# Shaping a minibinder against a Shewanella ankyrin repeat protein

A helical tyrosine stands out among the leucines and positively charged side chains at this site on an ankyrin repeat domain-containing protein from Shewanella.

Target sequence, possibly one domain of the protein: MNLQLKALKAIYDKKPHLVAKYISAGLTGNLLNFKDGVLLRAAITSNQPEIAKAILNAGANGFVLKGEAYAAAFKQNNPALIEIMRDWAERNPSELNTIPGLGRKLGLDSVESEV

Starting minibinder, 87 residues: MSKKLRKLLEELLKKIDEAEEKGLPKENADFLKNFAYYMPGDFDVMIEMLNEIKKESKNPKVKEGIEELLKIVEKMKKVYLEEKANQ

In silico complex, binder last:
Amino acid sequence: MNLQLKALKAIYDKKPHLVAKYISAGLTGNLLNFKDGVLLRAAITSNQPEIAKAILNAGANGFVLKGEAYAAAFKQNNPALIEIMRDWAERNPSELNTIPGLGRKLGLDSVESEV
Amino acid sequence: MSKKLRKLLEELLKKIDEAEEKGLPKENADFLKNFAYYMPGDFDVMIEMLNEIKKESKNPKVKEGIEELLKIVEKMKKVYLEEKANQ
Repeated sequence: MNLQLKALKAIYDKKPHLVAKYISAGLTGNLLNFKDGVLLRAAITSNQPEIAKAILNAGANGFVLKGEAYAAAFKQNNPALIEIMRDWAERNPSELNTIPGLGRKLGLDSVESEV
Repeated sequence: MSKKLRKLLEELLKKIDEAEEKGLPKENADFLKNFAYYMPGDFDVMIEMLNEIKKESKNPKVKEGIEELLKIVEKMKKVYLEEKANQ
């Protein structure tokens, strides 16, 4: 079983130390985006903010499936998840502009939007 | 989740338990049940995981059990796509 599938299993087993181990072993960047970002989506739908943060910090795309990870985070109504996703969106403003209404939903439109 | 998908999910969970009785490691059975519960729309990922577990197993009874699971997941995928297309 490759690192990508091992990490998916580790997320559902709620073993963040294994996820960190696999990231250190080279599961970084675009490798994290396989299967429409299933790793990030799994961390969010299972309500695991620390794993979601680790995956994003390792180079995963927070806007997988045109922002479906954000919709899942809002369904969880967990402030820690929402903050992690908002912080990522702030660090990636060019992608934020491609998803209509997301900045407003994340509360980012309260910052002056003059560009 | 639709009533039809919920019934298929219940059948899947039961068949995972039966596969465990035939020798599927508890670790793999627990993962499959958790994944099916949390990610009902990711059928292609579940199919890939089932095929990897089947490939790694040397137990013919476990391989047969996984083939039964694959049939249920394929049916769930078909139902899910049909219901989504009618939205």

At the start, binder F31, N34, F35 and Y38 on helix 2, with M39 in the following loop, gather around that tyrosine, target Y12. Helix 3 lies against target M1, L5 and K35. Binder E27, D42 and E48 form salt bridges with target K9, R41 and K35, respectively.

All structures and effects on binding here are computed, not measured. Each trial makes substitutions in the incumbent, the best binder so far, and is compared with it.

## Trial 1: N28Y

Problem: What does N28Y, on helix 2, do?

Solution: It is predicted to boost binding. The asparagine only grazes target K9, whereas tyrosine rests against it, probably because a broad ring can cover the lysine's hydrocarbon stem. N28Y is carried forward.

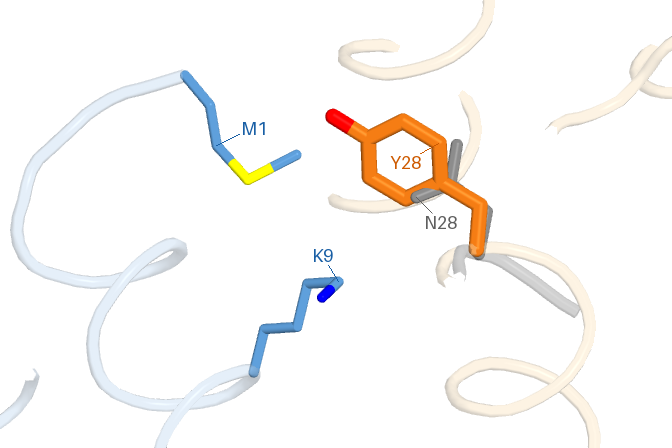
N28Y beside target M1 and K9, with the old side chain gray, the new one orange and target residues blue. Here and below, any dashes link polar atoms that lie close in one sampled model; some don't hold up in repeat predictions, and the text doesn't count them.

## Trial 2: F35W and D42I

Problem: How does F35W on helix 2 fare with D42I in the loop?

Solution: Predicted affinity is far lower, and the incumbent stays. F35 had touched target L8 and Y12, and D42 had paired with target R41. The variant cannot be placed reliably, so ring bulk and lost charge are only possible causes.

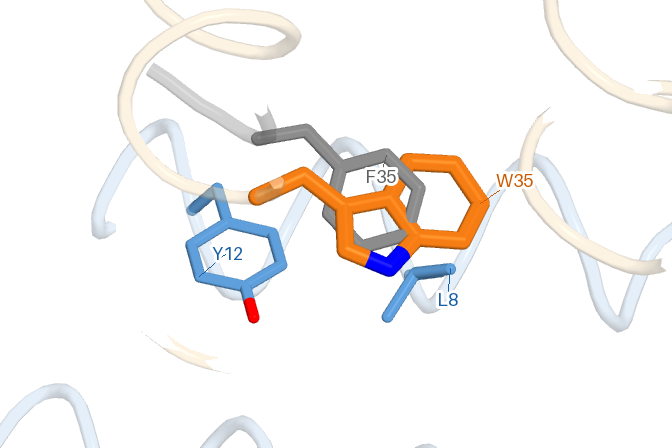
F35W with target L8 and Y12.

## Trial 3: D42Q and M49F

Problem: What if the loop takes D42Q and helix 3 takes M49F?

Solution: The pair brings a large predicted loss and is dropped. Glutamine touches target V38 but forfeits the R41 salt bridge. Phenylalanine keeps methionine's contacts with target M1 and L5 and adds L8 and K9, so wider contact alone does not ensure a better design.

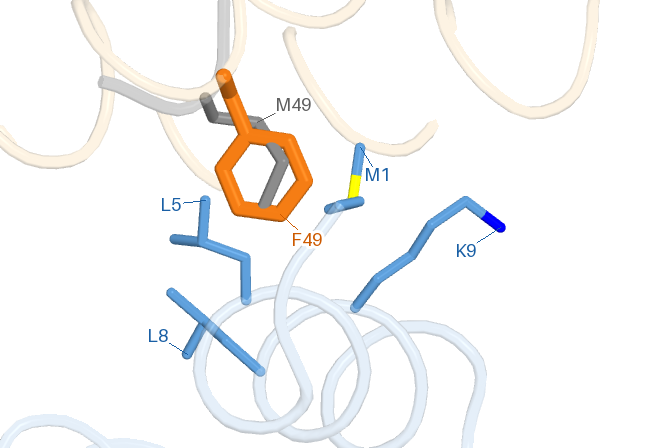
M49F among target M1, L5, L8 and K9.

## Trial 4: E48G

Problem: What follows from E48G on helix 3?

Solution: The variant is expected to be a much weaker binder and is set aside. E48 lies against target L5 in the incumbent, while the glycine variant has no dependable modelled complex. Glycine removes the side chain and its charge, and may also loosen the helix.

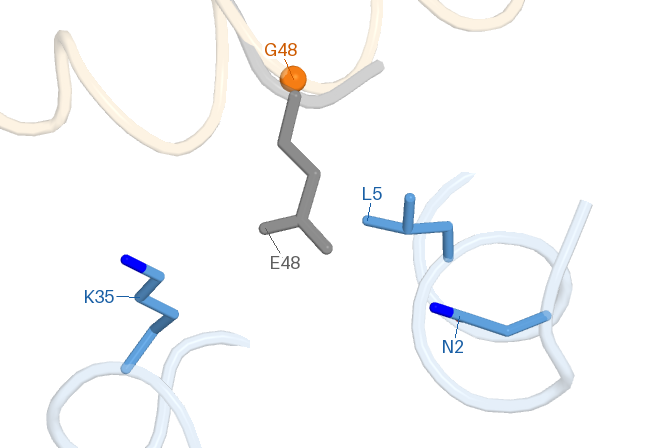
E48G near target N2, L5 and K35.

## Trial 5: F35W and E52M

Problem: How does F35W do alongside E52M on helix 3?

Solution: Together they are predicted to diminish binding sharply, and neither is kept. Tryptophan holds target Y12 but loses L8. Methionine settles on target L5, where E52 only brushed M1 and L5. Elsewhere, binder Y38 gains target S46 and binder M49 loses target M1. Tryptophan may fit poorly, though its effect is not isolated.

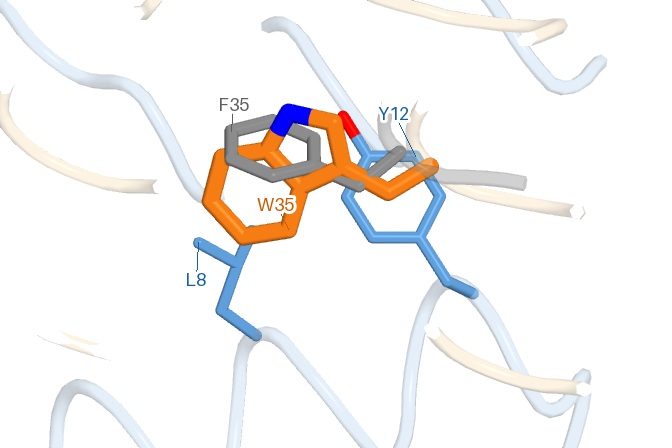
F35W next to target L8 and Y12.

## Trial 6: D42S

Problem: What is the effect of the loop substitution D42S alone?

Solution: The design is predicted to bind more weakly, so D42 stays. Short, neutral serine scarcely reaches target R41, and the salt bridge disappears. Negative charge seems useful here, consistent with the variants carrying isoleucine or glutamine.

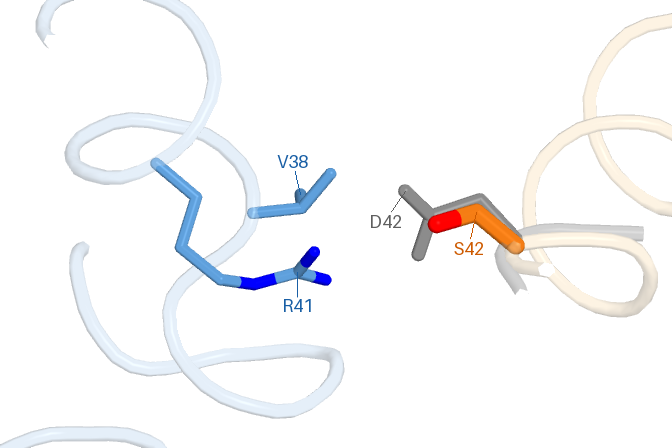
D42S with target V38 and R41.

## Trial 7: F31G and F35W

Problem: What happens when helix 2 takes both F31G and F35W?

Solution: A large predicted loss leaves the incumbent in place. The phenylalanines had shared target Y12, with F31 also on K9 and F35 on L8. No trustworthy arrangement emerges for the variant. Deleting one ring and enlarging its neighbour plausibly spoils their joint fit.

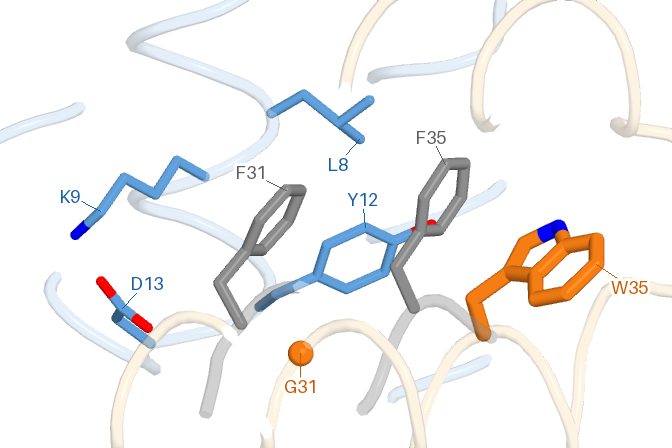
F31G and F35W facing target L8, K9, Y12 and D13.

## Trial 8: D42Y and V45I

Problem: How does D42Y in the loop combine with V45I on helix 3?

Solution: Predicted affinity is much lower, and both are discarded. D42 had paired with target R41 and V45 had rested on target K35; the new contacts are uncertain. Lost charge could again contribute, as could added bulk at either position.

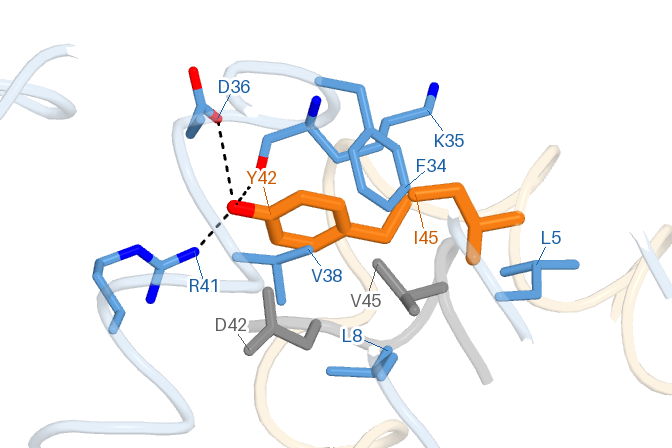
V45I and D42Y amid target residues including K35, V38 and R41.

## Trial 9: N34V and Y38K

Problem: What comes of N34V with Y38K, both on helix 2?

Solution: The variant is predicted to bind far more weakly and is not retained. Valine makes fuller contact with target Y12 than asparagine did, and lysine touches Y12 as tyrosine did, while binder M49 loses target M1. These contacts do not readily explain so large an effect.

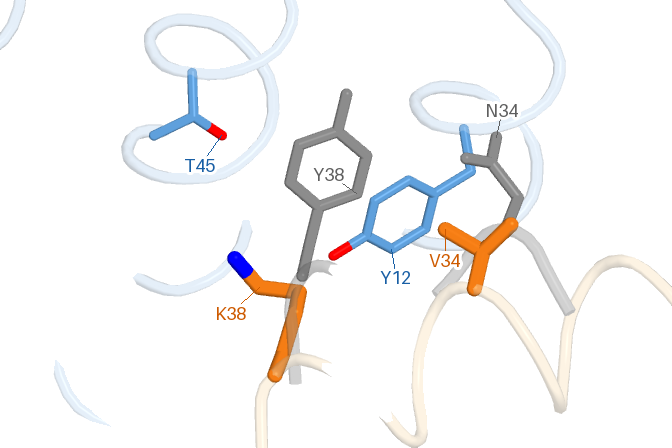
Y38K and N34V with target Y12 and T45.

## Trial 10: F31L and K84L

Problem: How does the design respond to F31L on helix 2 and K84L on helix 4?

Solution: Predicted affinity is higher, and both substitutions enter the incumbent. L31 keeps target K9 and Y12 and adds L5 and L8, perhaps because its branched shape suits those leucines. Position 84 has no lasting target contact before or after, but an indirect contribution cannot be excluded.

The surrounding interface shifts too. Binder E27, N34 and F35 gain packing against target M1, Y12 and V38, respectively, while binder Y28, E48 and M49 lose it against target K9, L5 and M1.

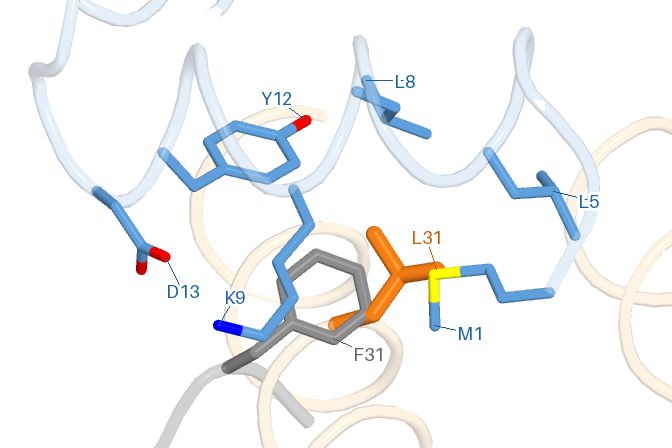
F31L among target M1, L5, L8, K9, Y12 and D13.

## Trial 11: M39Y

Problem: What does M39Y do in the loop?

Solution: It is predicted to diminish binding greatly, so methionine remains. In the incumbent, M39 lies against target R41 and T45. The variant's placement is unresolved, but a rigid ring may not fit where a flexible chain does.

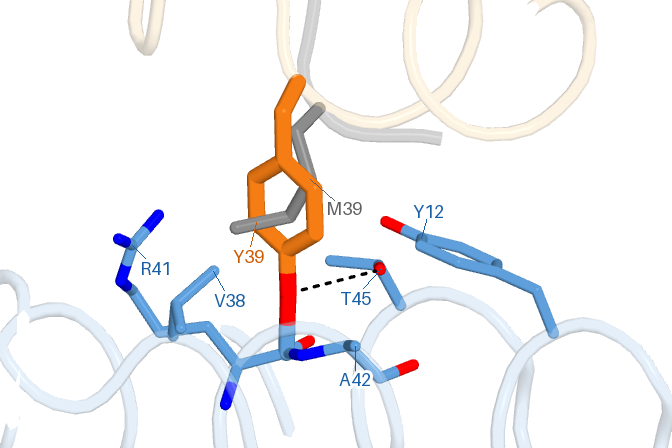
M39Y near target Y12, V38, R41, A42 and T45.

## Trial 12: L31M and E52K

Problem: What if L31M on helix 2 accompanies E52K on helix 3?

Solution: A much weaker binder is expected, and the incumbent stands. L31 had contacted target L5, L8, K9 and Y12, and E52 had formed a salt bridge with target K35. No reliable complex is obtained. The new lysine might repel K35, though methionine's share is unknown.

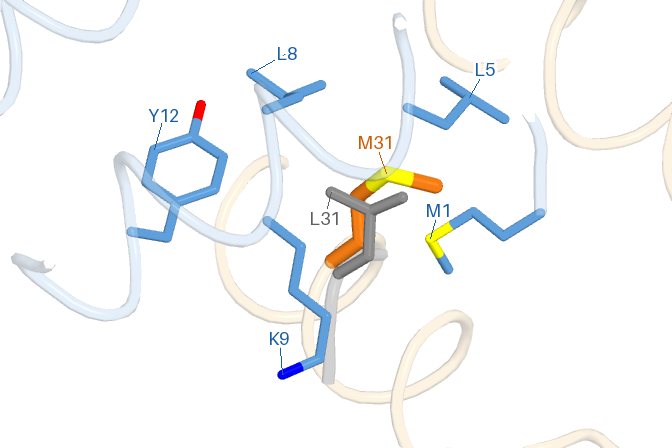
L31M with target M1, L5, L8, K9 and Y12, the variant overlaid on the earlier design's pose.

## Trial 13: E52R and E56Y

Problem: How do E52R and E56Y fare together on helix 3?

Solution: The predicted loss is large, and neither carries forward. Arginine reverses the charge that paired with target K35, while tyrosine replaces a glutamate that only skimmed target M1. Repulsion would fit both this trial and the E52K variant, but there is no dependable structure to support it.

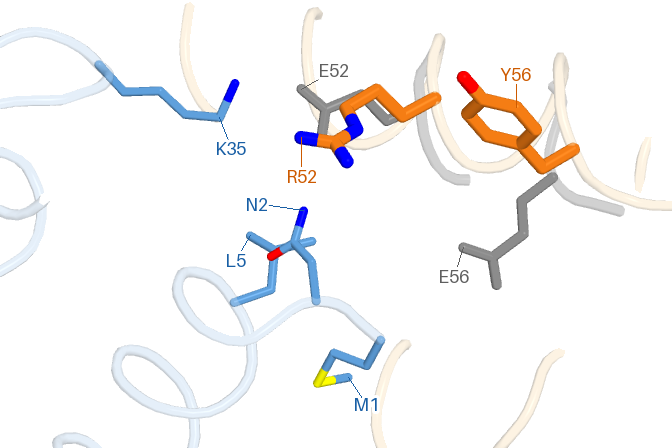
E52R and E56Y with target M1, N2, L5 and K35, the variant superimposed on the earlier design's pose.

## Trial 14: E27D and E48D

Problem: What results from shortening two acids, with E27D on helix 2 and E48D on helix 3?

Solution: Predicted binding is essentially unchanged, and the incumbent is kept. E27 had touched target M1 and K9; D27 loses M1 but stays on K9 and forms a salt bridge with it. D48 preserves the bridge to target K35. Charge may matter more than length at these positions.

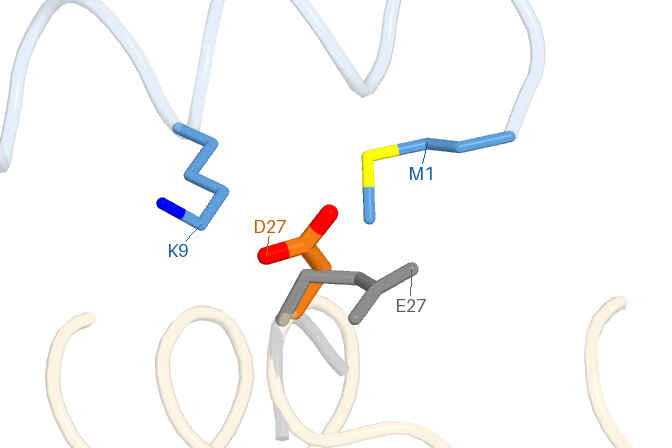
E27D beside target M1 and K9.

## Trial 15: Y38V

Problem: What is the effect of Y38V on helix 2?

Solution: Predicted affinity falls steeply, so tyrosine stays. Binder Y38 lies against target Y12 and S46 and makes a backbone hydrogen bond to T45. The variant cannot be positioned with confidence. Valine probably covers too little of this surface and is also less suited to a helix.

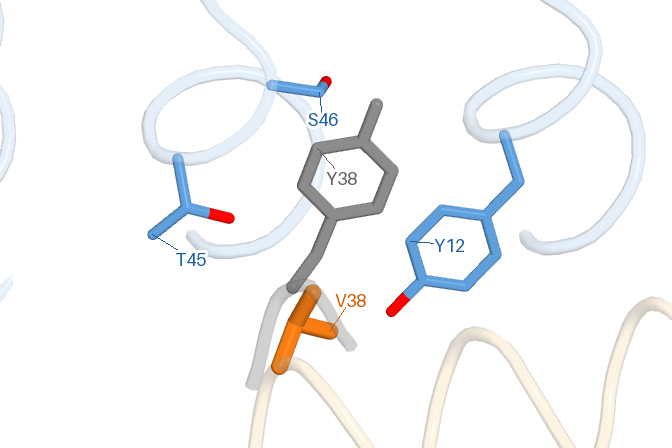
Y38V with target Y12, T45 and S46.

## Trial 16: Y28D and Y38H

Problem: How does helix 2 respond to Y28D plus Y38H?

Solution: The design is predicted to bind much more weakly and is dropped. Y28 had touched target M1, and Y38 had engaged target Y12, T45 and S46; the new contacts are unresolved. Histidine's smaller ring may be a poor stand-in for tyrosine, although Y28D could also be responsible.

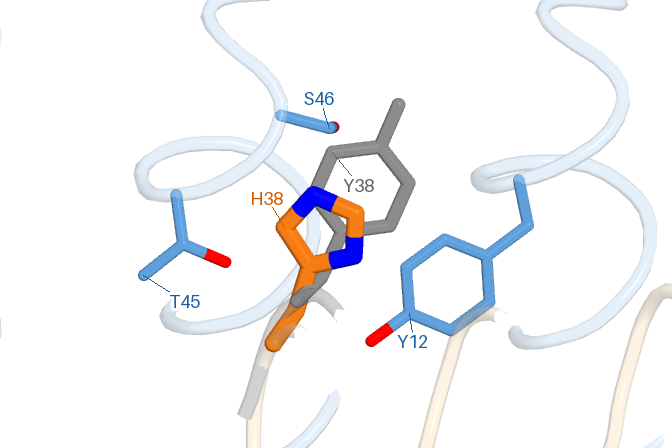
Y38H near target Y12, T45 and S46.

## Trial 17: L31F and M49I

Problem: What happens with L31F on helix 2 and M49I on helix 3?

Solution: The pair gives a predicted gain and becomes the incumbent. The restored phenylalanine keeps target L8, K9 and Y12 and trades L5 for M1. Isoleucine rests on target L5, as methionine did. Binder Y28, F35 and Y38 gain packing against target K9, L8 and T45, respectively, while E27 leaves target M1 and E52 loses its bridge to target K35.

Opposite swaps at position 31 have each accompanied a predicted gain, so the partner substitutions or the surrounding fit may be what counts.

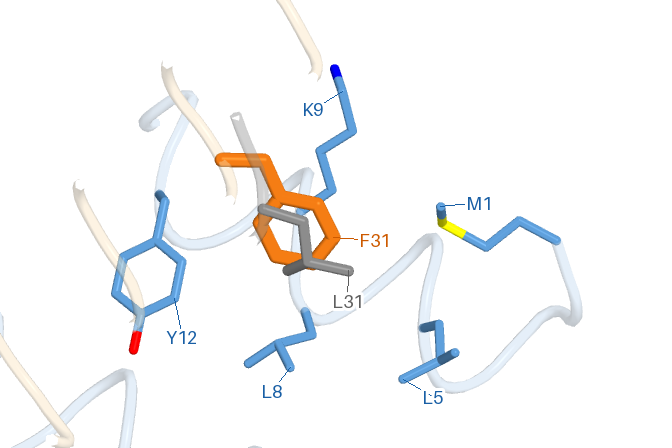
L31F among target M1, L5, L8, K9 and Y12.

## What this target wants

The best design overall comes from trial 17 and differs from the start by N28Y, M49I and K84L. It is predicted to bind far more tightly than the start, with a confidently modelled interface.

Final sequence: MSKKLRKLLEELLKKIDEAEEKGLPKEYADFLKNFAYYMPGDFDVMIEILNEIKKESKNPKVKEGIEELLKIVEKMKKVYLEELANQ

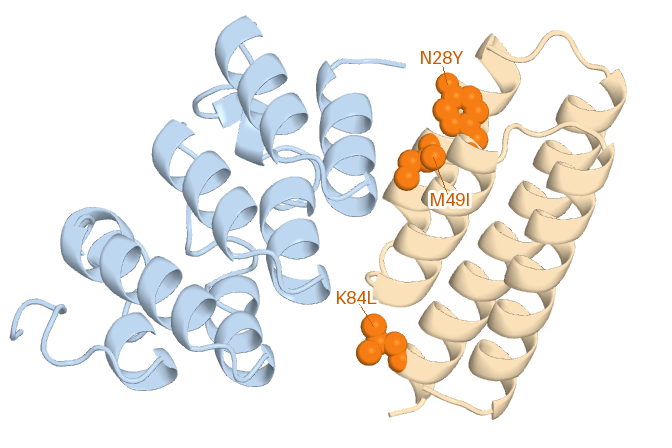
The whole final complex, with the target pale blue, the binder pale orange and side chains that differ from the start as orange spheres.

The predictions favor a largely aromatic binder face around target L8, K9 and Y12: tyrosine at 28, phenylalanine or leucine at 31, phenylalanine at 35, and tyrosine at 38, which also reaches target T45 and S46. In the loop, they favor flexible methionine at 39 and aspartate at 42, both against target R41. On helix 3, they favor an acid at 48 for target K35, with valine at 45 and isoleucine at 49 supplying hydrophobic contact in the best design.

The clearest substitutions to avoid are Y38V, M39Y, D42S and E48G, each a predicted loss on its own. Tryptophan at 35 and positive charge at 52 also look unfavorable, though that inference rests only on paired substitutions.